The target was a steroid delta-isomerase from Bacillales, possibly one domain of a larger protein. Its binding site combined the face of a helix with neighbouring strands and loops, offering hydrophobic side chains alongside charged and polar ones. All structures and outcomes described here came from computation, and none was measured experimentally.

Target sequence: MPTQVEMKTALQHYVQGLHNSDAKLLSSLFSDHAKIQDPFGLGRVVEGREAIDTMYKYSVDVIDEAKIEAPIVGSHGNYAAVAFSFVTTVNGIISKTHAIDVMTFDDSCKIVDMKAYWGSDDNSRNLSATDYDF

Starting binder, a 65-residue minibinder with three helices: MTEEEKRAKEYEEFLKELQKKAKDDEAGVDKIVKMLILMGFIDPEDFEEAKKEVKEELEKIKKEQ

Each round added mutations to the template, the best design so far, and was compared with it. Some numbers occur on both chains: Asp38, Leu42 and Arg44, for example, belonged to the target, while Leu38, Ile42 and Pro44 belonged to the starting binder.

Round 1 introduced Lys21Leu/Leu38Gly, and predicted affinity fell sharply. In the template, Lys21 in helix 1 had rested on the target's Ile93, and Leu38 in helix 2 had fitted against its Ser59, Ile63 and Phe86. The variant could not be placed reliably on the target. Glycine removes a hydrophobic side chain and tends to weaken helices, making Leu38Gly the likelier cause, although the mutations were not separated.

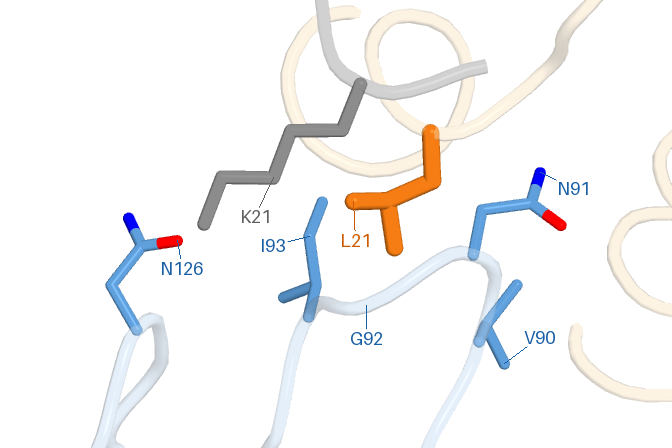
Lys21Leu overlaid on the template's pose near the target's Val90, Asn91 and Ile93, with the old side chain gray, the new one orange and target residues blue. The close-ups each come from a single predicted structure, whose polar contacts are dashed; the text counts only contacts that most of the models share.

Round 2 tried Leu18Lys/Met39Ala, for which predicted affinity was much lower. Leu18 in helix 1 had covered the target's Val90 and Ile93, and Met39 in helix 2 had touched its Trp118. No dependable binding arrangement emerged. A charge on a hydrophobic patch and a side chain too short to reach the tryptophan were both plausible costs.

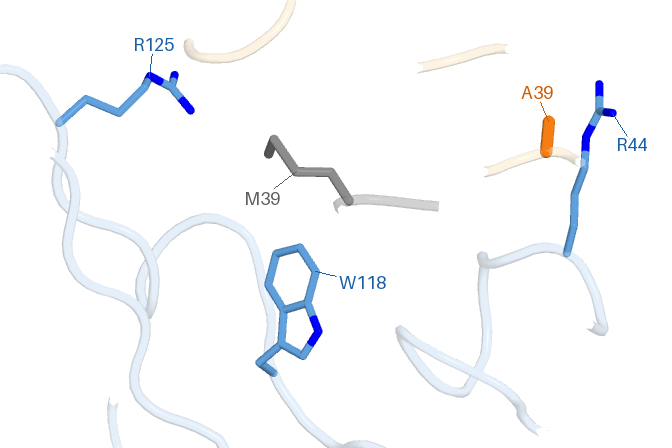
Met39Ala overlaid on the template's pose, with the target's Arg44, Trp118 and Arg125.

With Glu3Leu/Lys34Tyr in round 3, predicted affinity dropped steeply. Glu3 in helix 1 had contacted the target's Leu42. Lys34 in helix 2 had lain along the target's Tyr58 and Asp61, forming a salt bridge with the aspartate. Lysine suits such a spot because it has both a nonpolar stem and a positive tip, and tyrosine cannot replace the charge. The variant's position was too uncertain to show new contacts.

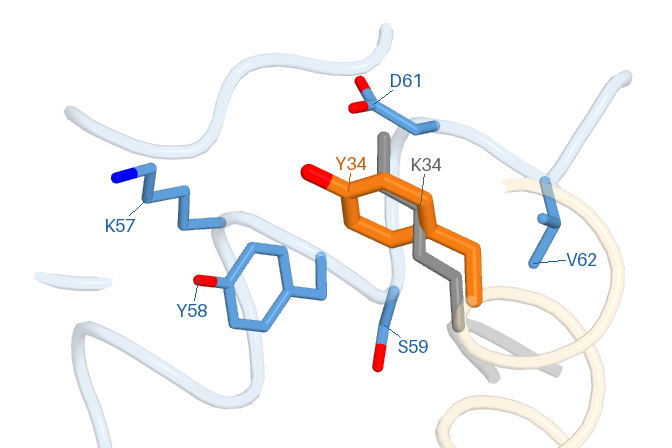
Lys34Tyr overlaid on the template's pose beside the target's Tyr58, Asp61 and Val62.

Round 4 tested Lys21His/Phe47Met and left predicted affinity about the same, so the template was kept. His21 touched the target's Ile93 as lysine had, and Met47 in helix 3 took over phenylalanine's contact with the target's Tyr58. Both positions seemed to accept another side chain that covered the same partner.

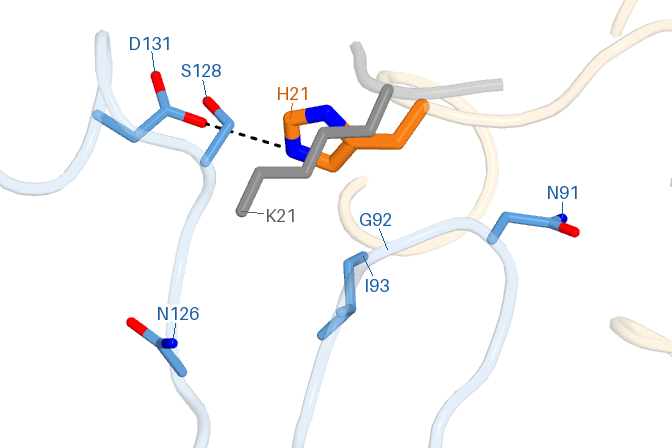
Lys21His with the target's Asn91, Gly92, Ile93 and Asn126.

In round 5, Asp43Glu/Phe47Tyr made little difference to predicted affinity and was not adopted. In the loop after helix 2, Glu43 still touched the target's Arg44 but lacked aspartate's salt bridge. Tyr47 stayed against the target's Tyr58, and the binder's Glu10 gained contact with the target's Ser120. The lost salt bridge was either of little value or offset by the other changes.

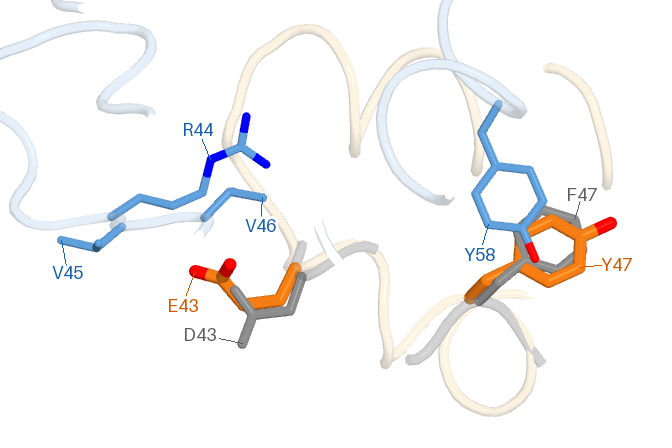
Asp43Glu/Phe47Tyr near the target's Arg44, Val46 and Tyr58.

Round 6 paired Ala22Leu/Lys34Leu, and predicted affinity was far lower. Ala22, in the loop after helix 1, had only grazed the target's Asn91, and leucine may have crowded that turn. Leu34 offered a hydrophobic surface but no charge for the target's Asp61. With no trustworthy model of the complex, both explanations remained inferences.

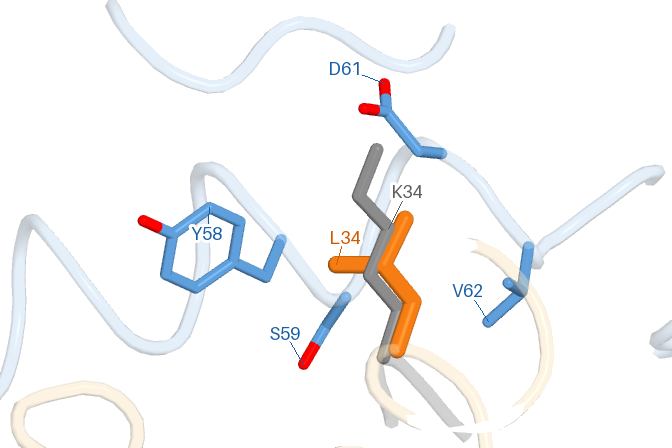
Lys34Leu overlaid on the template's pose, with the target's Tyr58, Ser59, Asp61 and Val62.

Glu17Trp/Lys34Leu followed in round 7, with a large fall in predicted affinity. Glu17 in helix 1 had touched the target's Ile93 and hydrogen-bonded to its Asn126, a polar role that tryptophan would fill poorly. The binder again found no reliable placement. Every replacement of Lys34 had now accompanied a large loss, which pointed to its salt bridge, though a second mutation was always present.

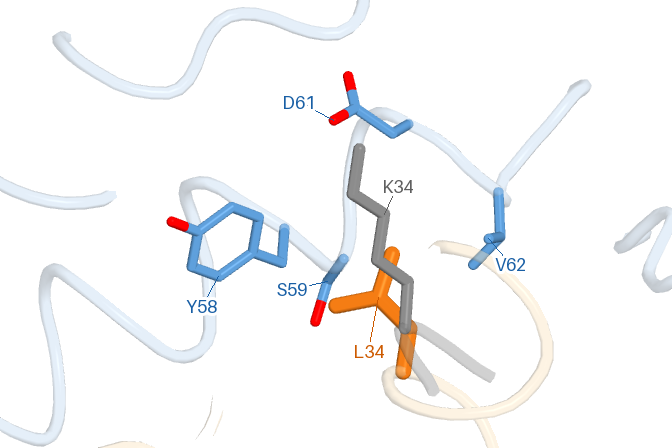
Lys34Leu beside the target's Tyr58, Asp61 and Val62.

Round 8 brought Gly28Ser/Pro44Glu, and predicted affinity fell a long way. Gly28 in helix 2 had made a backbone hydrogen bond to the target's Asn91, while Pro44, in the loop before helix 3, had nestled against its Val46, Thr54 and Met55. The variant's binding mode was unresolved. Glutamate would put a charge on this largely nonpolar surface and remove proline's rigidity, and serine may have been awkward in glycine's place.

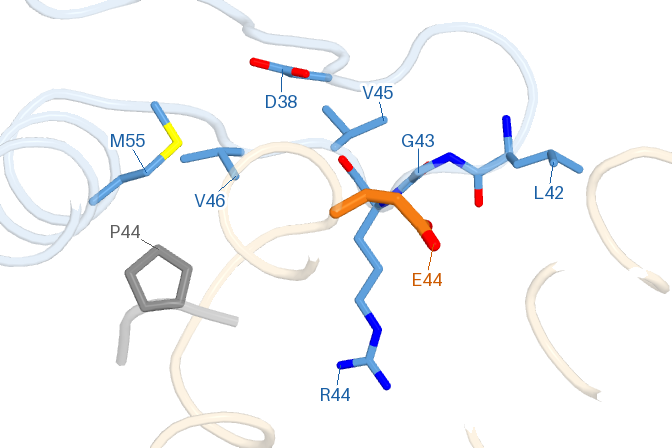
Pro44Glu overlaid on the template's pose near the target's Arg44, Val46 and Met55.

Round 9 introduced Leu18Val/Asp24Val. Predicted affinity rose, and this design became the template. Val18 gave up leucine's contact with the target's Val90, kept Ile93, and now both touched Asn91 and hydrogen-bonded to it through the backbone. Loop residue 24, previously without a steady contact, just brushed Asn91.

The binder's Ala22 also gained a backbone bond to Asn91, while Gly28 lost its own. Further along, the binder's Lys31 met the target's Val62, and its Gly40 formed a backbone-to-backbone bond with the target's Arg44. The smaller, still hydrophobic residue at 18 may have let the binder settle differently around Asn91, but neither mutation could be credited alone.

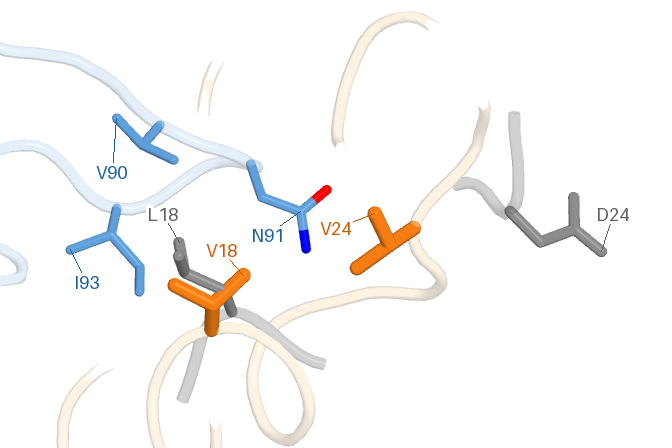
Leu18Val/Asp24Val with the target's Val90, Asn91 and Ile93.

In round 10, Arg7Lys/Ile42Val gave higher predicted affinity and was carried forward. Arg7 in helix 1 had touched the target's Leu42 and hydrogen-bonded to its backbone, but sat close to the like charge of the target's Arg44. Lys7 kept the packing without the bond or that close approach. In the binder's loop, Val42 made a backbone hydrogen bond to Arg44, which isoleucine had hardly reached.

The binder's Ile37 also gained a backbone bond to Arg44, its Leu38 reached the target's Trp118, and its Glu10 bonded to the target's Ser120. These gains, perhaps with reduced repulsion, apparently outweighed the loss of Gly40's bond and Asp43's salt bridge to Arg44.

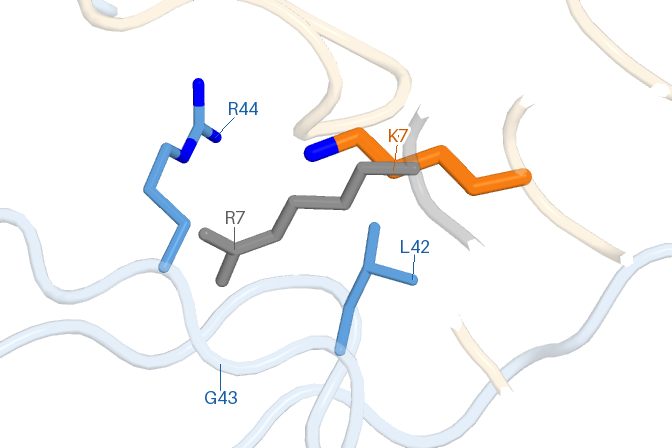
Arg7Lys next to the target's Leu42, Gly43 and Arg44.

Round 11 tested Lys20Arg/Gly40Lys, and predicted affinity was much lower. Position 20 in helix 1 had no steady target contact with either residue. Where the loop's Gly40 had only skimmed the target, Lys40 packed against its Asp38, Val46 and Met55, with a salt bridge to Asp38 and a backbone bond to Arg44. However, the contacts that the binder's Glu10, Ile37 and Leu38 had gained in round 10 disappeared. A long side chain here probably displaced its neighbours, showing how an attractive local contact can come at a wider cost.

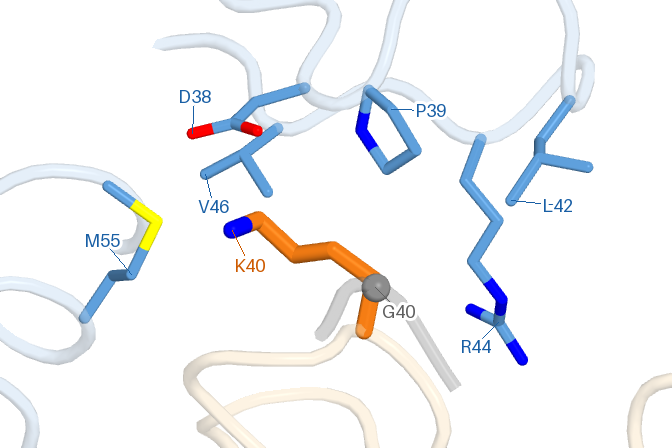
Gly40Lys among the target's Asp38, Arg44, Val46 and Met55.

With Ala22Gly/Val42His in round 12, predicted affinity rose, giving a new template. Both loop positions kept their backbone hydrogen bonds, Gly22 to the target's Asn91 and His42 to its Arg44. Meanwhile, the binder's Glu10 lost its bond to the target's Ser120, and its Lys21 and Phe41 lost contact with the target's Gly92 and Leu42, respectively. The contacts did not explain the improvement.

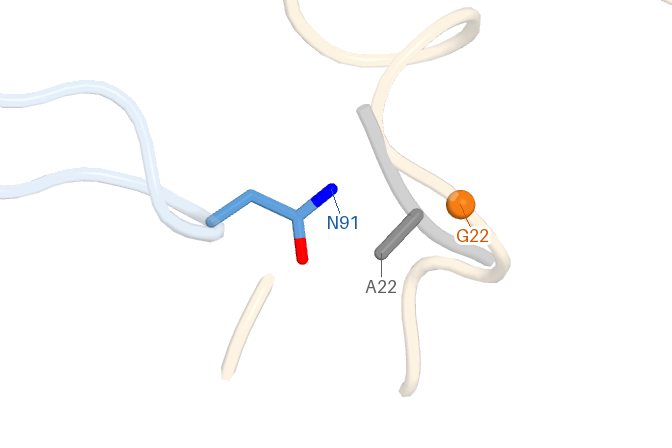
Ala22Gly beside the target's Asn91.

Round 13 tried His42Ser/Pro44Gln, and predicted affinity fell. Ser42 preserved the backbone bond to the target's Arg44. Gln44 kept the target's Thr54 and Met55, added Tyr58 and bonded to the backbone of Ala51, but left Val46. The binder's Glu10 regained its bond, while Lys7 lost the target's Leu42, Gly22 its bond to Asn91, and Leu38 its contact with Trp118. Such scattered losses suggested that the binder had shifted, possibly because proline no longer braced the loop.

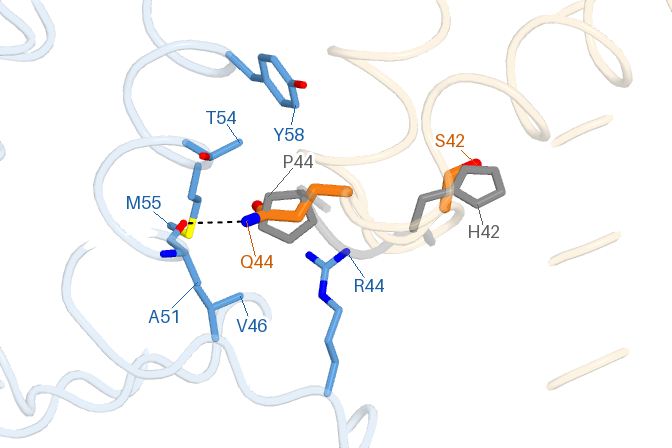
His42Ser/Pro44Gln with the target's Arg44, Val46, Ala51, Thr54, Met55 and Tyr58.

For Glu10Arg/Pro44Glu in round 14, predicted affinity was far lower. Arg10 in helix 1 touched the target's Ser120 just as glutamate had. Glu44 lay against the target's Ala51, Thr54 and Tyr58, abandoning Val46 and Met55. The binder's Lys7 and Gly22 again lost their contacts, and Leu38 lost the target's Phe86. Together with rounds 8 and 13, this suggested that a flexible polar side chain substituted poorly for Pro44, although no variant changed it alone.

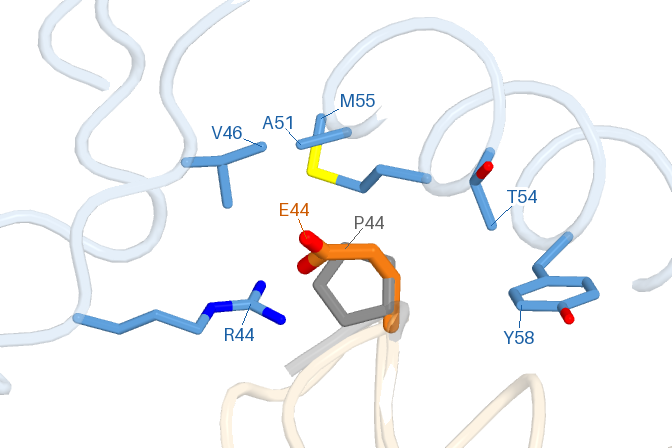
Pro44Glu near the target's Val46, Ala51, Thr54, Met55 and Tyr58.

Round 15 introduced Leu38Lys/Met39Ala, and predicted affinity dropped sharply. Leu38 had contacted the target's Ser59, Ile63, Phe86 and Trp118, with Met39 also on Trp118. The variant had no credible bound position. Burying lysine's charge in this mostly hydrophobic pocket while shortening its neighbour would be expected to undermine the packing of helix 2.

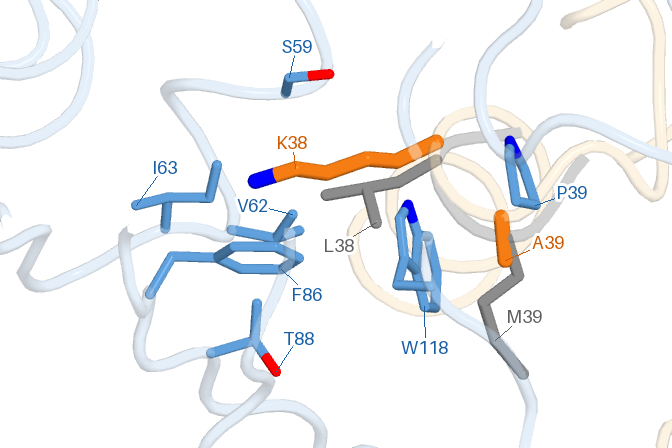
Leu38Lys/Met39Ala overlaid on the template's pose, with the target's Ser59, Ile63, Phe86 and Trp118.

In round 16, Gly22Ala/Leu38Phe lowered predicted affinity. Ala22 kept the backbone bond to the target's Asn91, and Phe38 retained all of leucine's partners while adding the target's Val62. The binder's Glu10 bonded to the target's Ser120, Lys21 touched Gly92, and Glu17 exchanged a salt bridge with Arg125 for contact with Ile93. Its Asp43 left the target's Arg44. The ring may have been too bulky for the pocket, but restoring alanine also undid part of round 12, so the cause remained open.

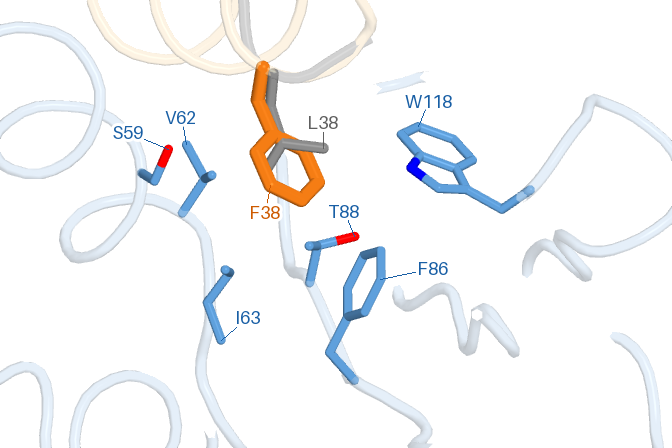
Leu38Phe among the target's Ser59, Val62, Ile63, Phe86 and Trp118.

The best design was the template from round 12, which differed from the start by Arg7Lys/Leu18Val/Ala22Gly/Asp24Val/Ile42His. Its predicted affinity was far higher than the starting binder's, and its interface was modelled with confidence.

Final sequence: MTEEEKKAKEYEEFLKEVQKKGKVDEAGVDKIVKMLILMGFHDPEDFEEAKKEVKEELEKIKKEQ

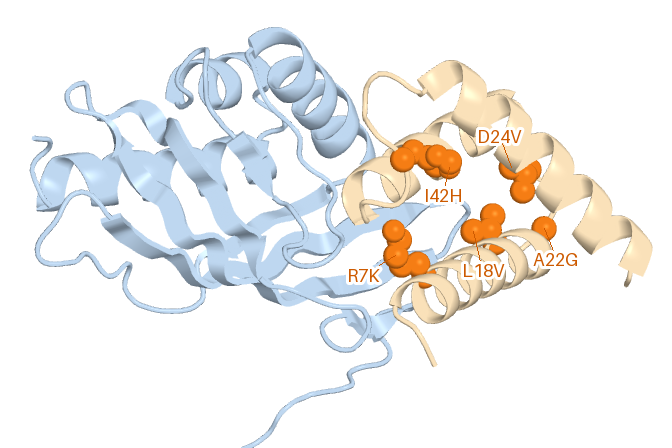
The whole final complex, with the target pale blue, the binder pale orange and the side chains that differ from the start shown as orange spheres.

Since mutations came in pairs, the preferences at individual positions were inferences. The predictions favored a hydrophobic face on helix 2, with Leu38 in the pocket formed by the target's Ser59, Ile63, Phe86 and Trp118, Met39 on Trp118, and the untested Ile32 and Met35 on Val90. Beside it, they favored the positive Lys34 across the target's Tyr58 and Asp61, and the compact, rigid Pro44 on its Val46, Thr54 and Met55.

At the target's loops, the predictions favored backbone hydrogen bonds: from a small hydrophobic Val18 and from Gly22 to Asn91, and from Ile37 and His42 to Arg44. The best design also had Lys7 on the target's Leu42 and Glu17 paired with its Arg125. Binder positions 21, 43 and 47 tolerated the replacements that kept their packing contacts.

The changes to avoid, on this computed evidence, were charge at binder positions 18, 38 or 44, loss of the charge at 34, removal of side-chain bulk at 38 or 39, and large residues at 17, 22 or 40. Extra contacts at one position were a poor guide when the rest of the interface lost its fit.